Scientist: This site on an Aspergillus niger protein, annotated as an (S)-ureidoglycine aminohydrolase cupin domain, mixes greasy side chains with charged ones and exposed backbone. How does a nanobody cover the first without stranding the rest?

The target is: MTFQHYPQAQSKFEIPLRLGNNVYLGDVLSNHETNPGNPFSAGFFKQTKGEPLKDFVYKSDEMKIILEGEVIVTDAEGNKVTGKPGDVFFFPKGKPFTFDTPDYVLAFLVIQRPPLDALKK

The starting nanobody, numbered sequentially rather than by an antibody scheme, is: QVQLVESGGGLVQPGGSLRLSCAASGFTFNDYLMNWYRQVPGQGLEWVTSILYGGSAGYADSVKGRFTVSRDNPKSTVSLQMNSLKPEDTGVYYCMAVTTRRGFELHWGQGTQVTVSS

Computed backbone of the complex, before any changes:
């Protein structure tokens, strides 16, 4: 595991995974190879206008910063927050959240789990 | 233990057909959205198709009209029928299972090689 630099990742990283028709997720980096018992992964979340990502329940704590567009986050109690570029979120494990957007959103996240991309094993 | 095992890959001539299968075990299959991805060595993952819990499917533009995904929930399997195969369809095909119900989970299979060559 060496020092890594991903220039222009926001515009150049092709987010590989789909969660339905309008939600994209993928990790750029992880320390999993050297910390398999307690890894962190970091990557991008993208959502376009369409069906909300409803009642997403985290199994790991996640931090997220909004880079582009906006996201409407609804918690388990129905409270809604509109996230805009520069906004930072913490999503505790075990809690459901609904994600929606009027147009699109791109976010960078860090999450306490192994990387989702099994092809890097 | 969660497992996804792909099968049905092989060598086929351009214009030919293959049927891939993915057998799932160790989880409640009906709760998962199922996907097929492919990868050529040295390139990133390419999404091929998804099939939702109820059987509604989406396809990448490059495979639309040639590939058909289906699922058999009682047998815990998802299948990918690939017709009119082209050399650019060559790659390792991976089954991937996703759920957001009762907690986000994502699982990958080991992959099956598809080679389209004259």
């Amino acid at each position: 595991m060496t020092f890594q630099h991903y220039p222009q990742a926001q515009s150049k990283f092709e987010i590989p995974l789909r969660l339905g028709n309008n939600v994209y997720l993928g990790d750029v980096l992880s320390n999993h190879e050297t910390n398999p018992g307690n890894p962190f992964s970091a990557g991008f979340f993208k959502q376009t206008k369409g069906e909300p990502l409803k009642d997403f329940v985290y199994k790991s704590d996640e931090m997220k910063i909004i880079l582009e567009g906006e996201v409407i986050v609804t918690d388990a109690e129905g409270n809604k927050v509109t996230g805009k570029p520069g906004d930072v979120f913490f999503f505790p494990k075990g809690k459901p959240f609904t994600f929606d957007t009027p147009d699109y959103v791109l976010a960078f996240l860090v999450i306490q789990r192994p990387p989702l991309d099994a092809l890097k094993k | 233990q969660v497992q996804l095992v792909e099968s049905g890959g092989g060598l086929v001539q351009p214009g030919g057909s293959l049927r891939l299968s993915c057998a799932a075990s160790g989880f409640t299959f009906n709760d998962y959205l199922m996907n097929w991805y492919r990868q050529v060595p040295g390139q990133g993952l390419e999404w091929v198709t998804s099939i939702l819990y109820g059987g509604s499917a989406g396809y990448a533009d490059s495979v639309k009209g040639r590939f058909t995904v289906s699922r058999d929930n009682p047998k815990s399997t998802v299948s990918l029928q690939m017709n009119s195969l082209k050399p650019e369809d060559t790659g390792v095909y991976y089954c991937m299972a996703v759920t957001t119900r009762r907690g986000f989970e994502l699982h990958w299979g080991q992959g099956t090689q598809v080679t389209v060559s004259s």

Colleague: All the structures and binding effects here are computed, not measured. At the start, the binder's L33 in CDR1 and V98 in CDR3 lie against target L19. Also in CDR3, F104 nestles among target hydrophobic residues and E105 pairs with target K59. Framework Y37 hydrogen-bonds to the backbone of target P16 and R18.

Scientist: What happens with F104→L/L106→P, both in CDR3?

Colleague: Computed binding goes down. In the parent, the best design so far, F104 touches target L19, L25, F56 and L116 and shares a backbone hydrogen bond with target V57, while L106 rests on target L116. The variant has no reliable pose. A smaller side chain may underfill the patch, or proline may distort the loop.

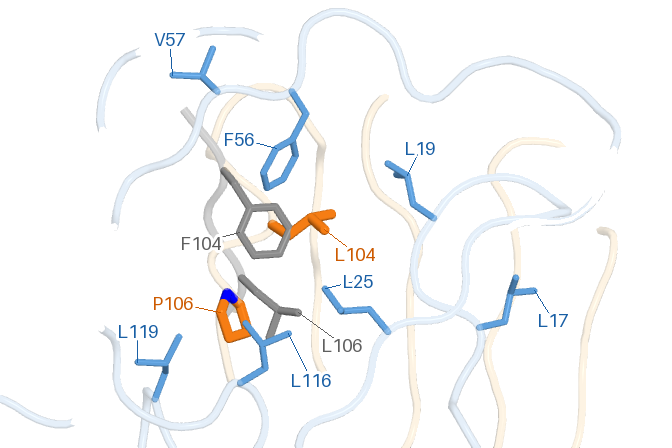
F104→L/L106→P near target L19, F56 and L116, with old side chains gray, new ones orange and target residues blue. These views use one predicted model apiece and draw its polar contacts as dashes; only those that persist from model to model count as bonds in the text.

Scientist: And V98→T/L106→G, in the same loop?

Colleague: That is predicted to bind much more weakly. The parent's V98 and L106 cover target L19 and L116, respectively, and the variant cannot be placed with confidence. Threonine brings a hydroxyl to a greasy spot and glycine removes a side chain, so either could be costly.

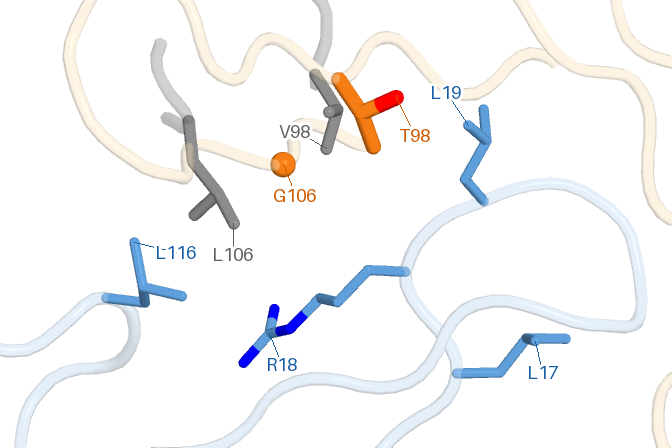
V98→T/L106→G with target L17, L19 and L116.

Scientist: How about two positive charges, L33→K/G103→R?

Colleague: By the model, it is far less likely to bind. L33 lies on target L19, and G103 in CDR3 grazes target V57 and K59. No dependable pose emerges, but I suspect that lysine suits the leucine poorly, or that arginine crowds the loop near a like charge.

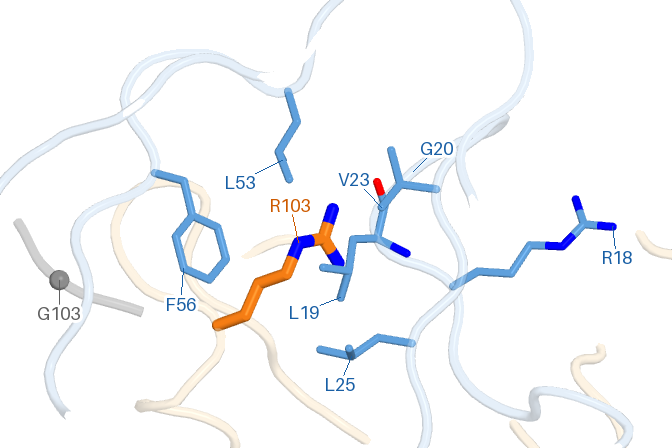
G103→R laid onto the parent's pose, with target L19, L25, L53 and F56.

Scientist: What does G58→A do in CDR2?

Colleague: Computed binding is essentially unchanged. Either residue only brushes target N21. Elsewhere, framework Q39 and L45 reach target K120, and W108 trades target D117 for L119, with no net benefit. The parent stays.

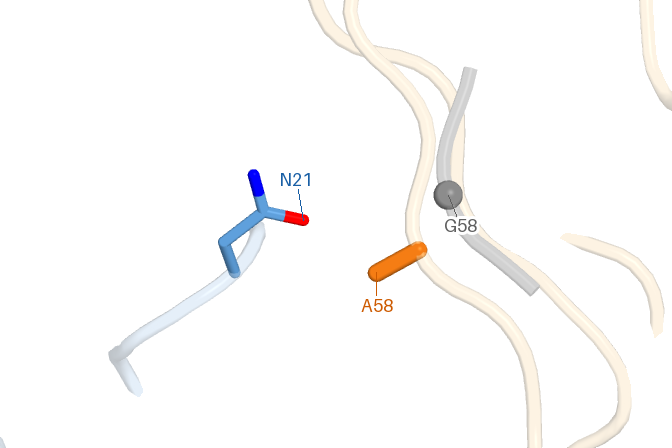
G58→A beside target N21.

Scientist: Suppose it comes with another CDR2 mutation, as L52→E/G58→A?

Colleague: The pair is predicted to bind more tightly. L52 has no stable contact, whereas E52 hydrogen-bonds to target N21, whose amide is a natural partner for a carboxylate. A58 still only brushes that asparagine, while F104 loses target L25 and W108 loses target D117. Since G58→A alone is neutral, the glutamate probably supplies the gain. Both mutations carry forward.

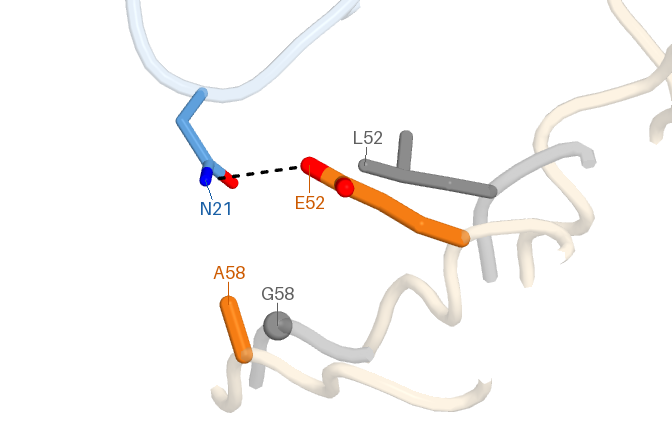
L52→E/G58→A beside target N21.

Scientist: On that parent, what about G103→M/L106→K?

Colleague: Computed binding falls sharply. G103 lightly touches target V57, and L106 skims target L17 and L116. The variant has no trustworthy pose. Even these light contacts may mark places with little tolerance for bulk or charge, though the two effects can't be separated.

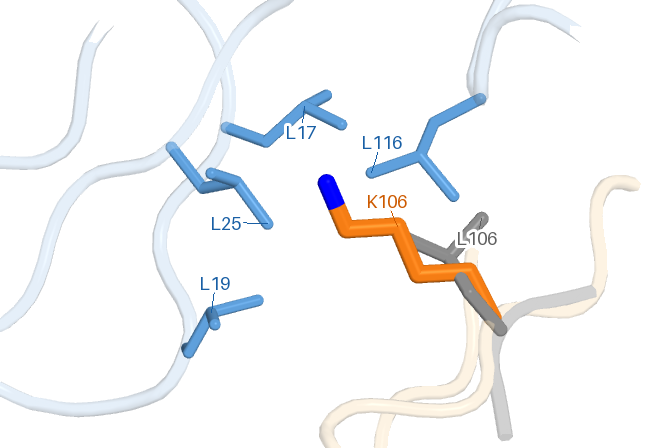
L106→K laid onto the parent's pose, with target L17, L19 and L116.

Scientist: And larger hydrophobic residues in CDR1 and CDR2, L33→F/A58→I?

Colleague: Computed binding goes up. Where L33 reaches only target L19, F33 spreads over target R18, L19, G20 and N21. A flat ring plausibly fits there because glycine leaves the backbone accessible. I58 adds a light touch on target R18 to the one on N21, and M96 and W108 regain target L17 and D117, respectively. The two mutations share the credit and join the parent.

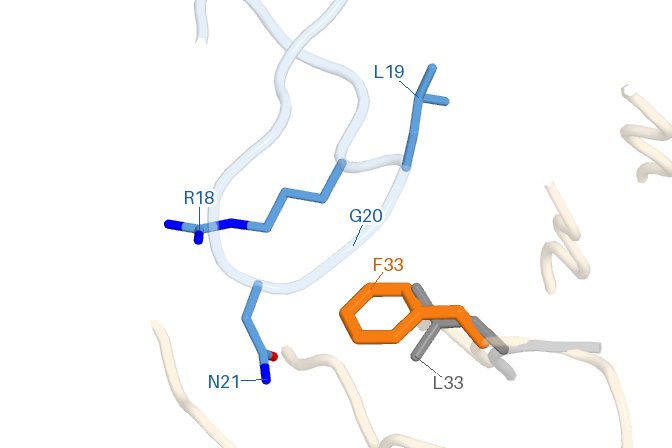
L33→F against target R18, L19, G20 and N21.

Scientist: What comes of T100→E/F104→Y in CDR3?

Colleague: It is much less likely to bind, by the model. The parent's T100 sits against target L53 and F56, and F104 against target L19, F56 and L116. With no credible pose for the variant, I can only infer that a charge or a hydroxyl is hard to bury among those hydrophobic residues.

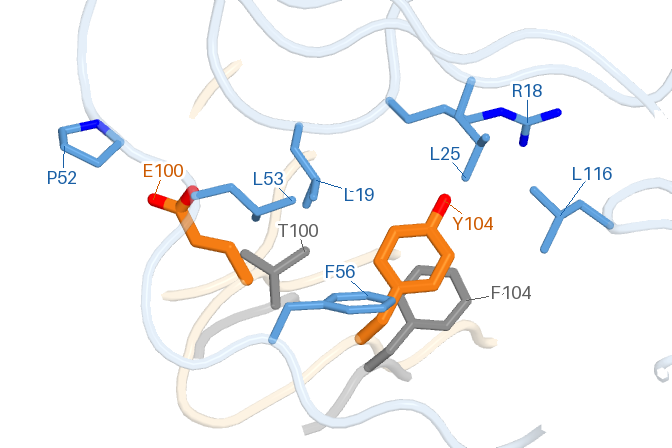
T100→E/F104→Y with target L19, L53, F56 and L116.

Scientist: And glutamate one position earlier, T99→E?

Colleague: That is predicted to bind more tightly. Neither residue holds a steady contact with the target, so direct contacts don't explain it. Nearby, T100 gains a backbone hydrogen bond to target V57, and R101 settles against target D55 in a salt bridge. T100 lets go of target L53, and Y37 and M96 lose packing on target P16 and L17. Perhaps E99 favors a different loop shape. It enters the parent.

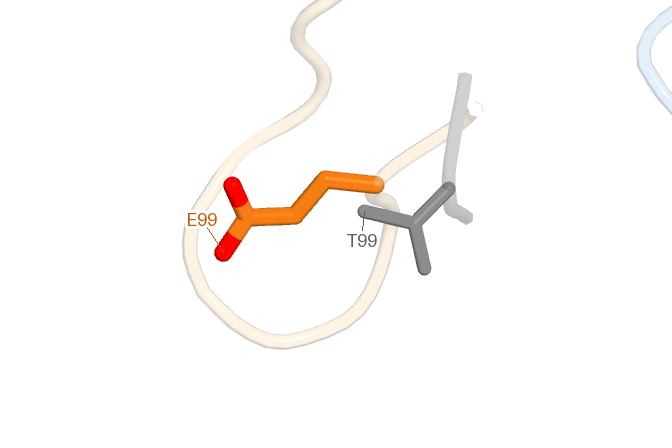
T99→E, with no target residue close enough to be drawn.

Scientist: How does F33→E/S56→T fare, in CDR1 and CDR2?

Colleague: Computed binding drops steeply. E33 hydrogen-bonds to the backbone of target G20 but gives up the ring's broad packing, and T56 loses serine's faint contact with target N21. The bond from T100 to target V57 also goes. A new polar contact seems poor payment for that surface, though T56 may contribute.

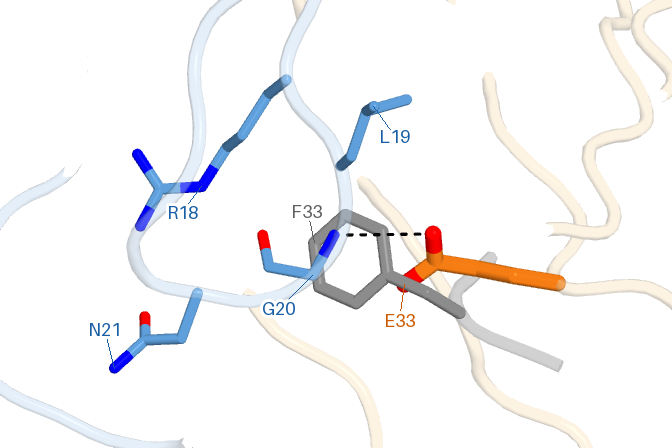
F33→E beside target R18, L19, G20 and N21.

Scientist: What about I58→L/F104→Q?

Colleague: The prediction is much weaker binding. The parent's I58 now packs against target R18 and N21, and leucine keeps only N21. F104 spans target L19, L25, F56 and L116, but glutamine keeps only F56. The backbone bonds from binder positions 100 and 104 to target V57 both disappear. Losing the ring looks like the larger harm, but it isn't isolated.

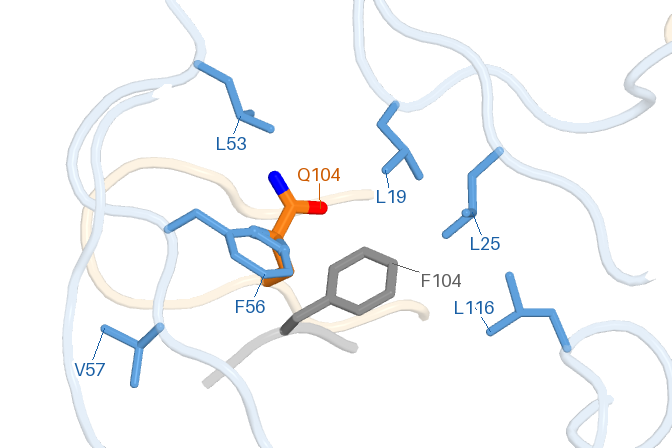
F104→Q with target L19, L25, F56, V57 and L116.

Scientist: And F33→H/T100→M?

Colleague: By the model, binding becomes far less likely. The smaller, more polar histidine retains only target G20. M100 reaches target L19, V23 and L53 in place of F56. The backbone pairing with target V57 moves from position 100 to R101 and G103, and R101 loses its salt bridge to target D55. CDR3 appears to shift, and its new contacts don't make up for the losses.

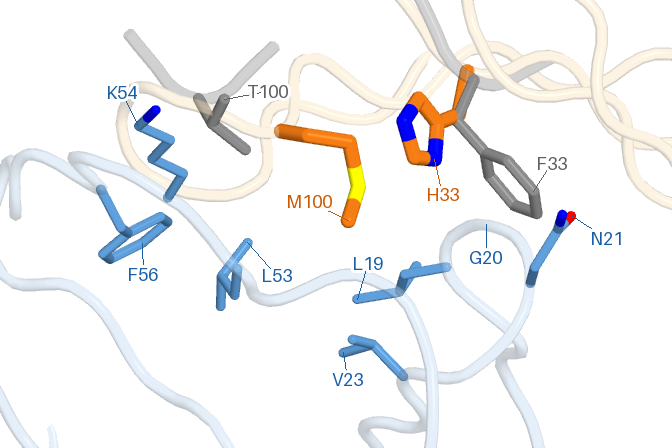
F33→H/T100→M with target L19, G20, V23, L53 and F56.

Scientist: What does F33→I do by itself?

Colleague: Computed binding goes down a long way. Isoleucine keeps target G20 but loses R18, L19 and N21, and the binder's R101 no longer packs against target D55. This single mutation suggests that being hydrophobic isn't enough here: a side chain branched close to its backbone apparently lacks the ring's reach.

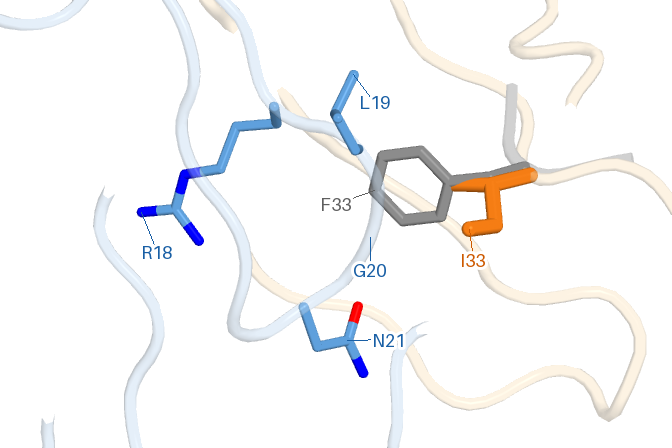
F33→I beside target R18, L19, G20 and N21.

Scientist: How about E52→A/V98→Q?

Colleague: It is predicted to bind far more weakly. The parent's E52 bonds to target N21, and V98 rests on target L19. The variant's pose is too uncertain to read, but alanine cannot make that bond and glutamine is a polar neighbor for leucine. Either may matter.

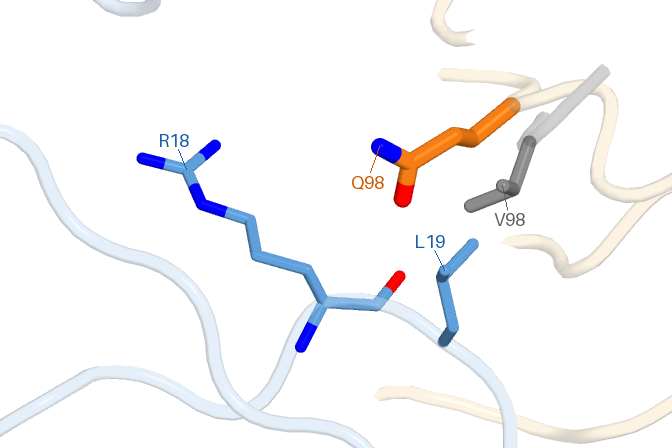
V98→Q near target R18 and L19.

Scientist: And a charge reversal in CDR3, E105→R?

Colleague: The model makes it much less likely to bind. E105 forms a salt bridge with target K59, and the arginine variant finds no convincing pose. The natural inference is that attraction has become repulsion, and no other mutation shares the blame.

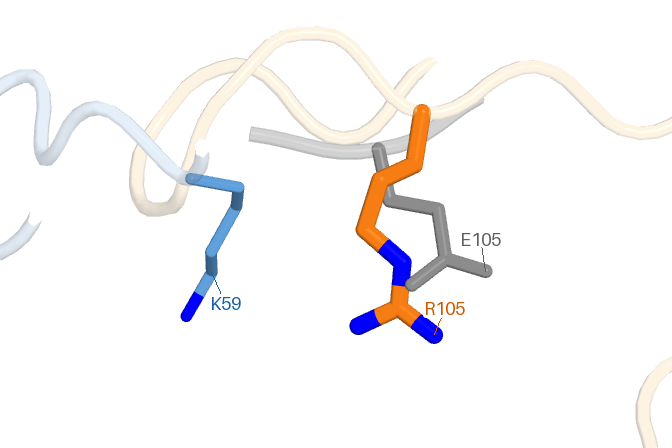
E105→R near target K59.

Scientist: What happens with F33→Y/G103→A?

Colleague: Computed binding declines greatly. Y33 hydrogen-bonds to target N21 but packs only on G20, and A103 loses glycine's light contacts with target V57 and K59. E52 stops packing on target N21, and T100 loses its bond to target V57. The hydroxyl may displace the ring, or the methyl may disturb CDR3.

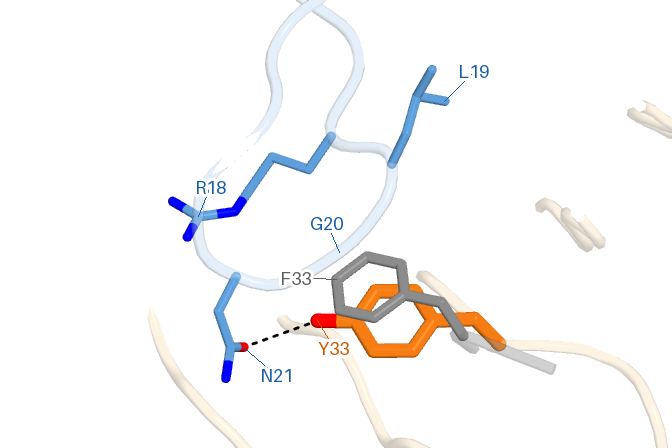
F33→Y beside target R18, L19, G20 and N21.

Scientist: And F33→V/E52→Y?

Colleague: Much weaker binding is predicted. The parent's F33 covers target R18 through N21, and E52 bonds to N21. The variant yields no reliable pose. Valine is probably too short to replace the ring, and tyrosine may be too bulky where the carboxylate sits.

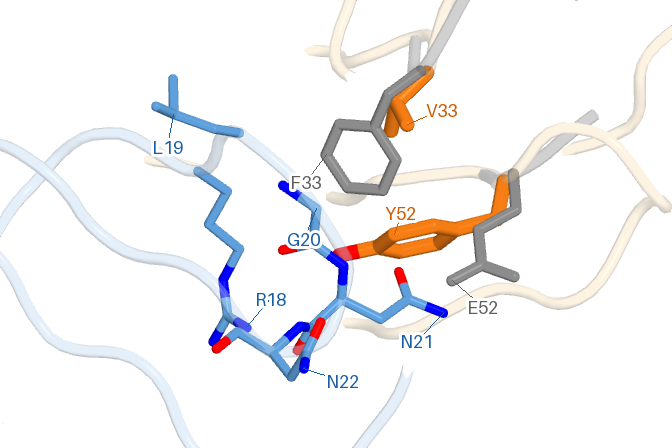
F33→V/E52→Y laid onto the parent's pose, with target R18, L19, G20 and N21.

Scientist: Which design comes out best overall?

Colleague: The one carrying L33→F/L52→E/G58→I/T99→E. It is predicted to bind much more tightly than the start, with a confidently modelled interface.

Its sequence is: QVQLVESGGGLVQPGGSLRLSCAASGFTFNDYFMNWYRQVPGQGLEWVTSIEYGGSAIYADSVKGRFTVSRDNPKSTVSLQMNSLKPEDTGVYYCMAVETRRGFELHWGQGTQVTVSS

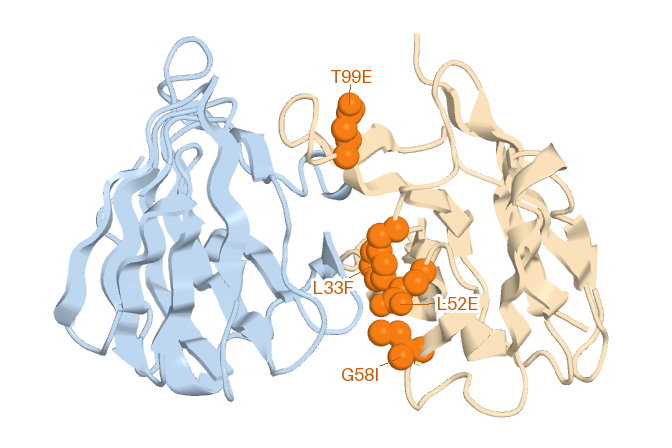
The final complex, with the target pale blue, the binder pale orange and side chains that differ from the start as orange spheres.

Scientist: So what does this target want from a binder?

Colleague: The predictions favor hydrophobic cover around target L19, with polar partners at the edges. On the binder, that means phenylalanine at 33 along target R18 to N21, phenylalanine at 104 against target L19, L25, F56 and L116, and nonpolar V98, L106 and I58. Framework Y37, L45, W47 and W108 extend the interface.

At the edges, they favor E52 for target N21, R101 for target D55 and E105 for target K59, with T100 and F104 pairing with the backbone of target V57. E99 seems to help indirectly.

The clearest things to avoid are isoleucine in place of the ring at 33 and a positive charge at 105. Paired mutations also argue, less directly, against other replacements at 33, polar residues at 98 or 104, and giving up T100, G103 or L106.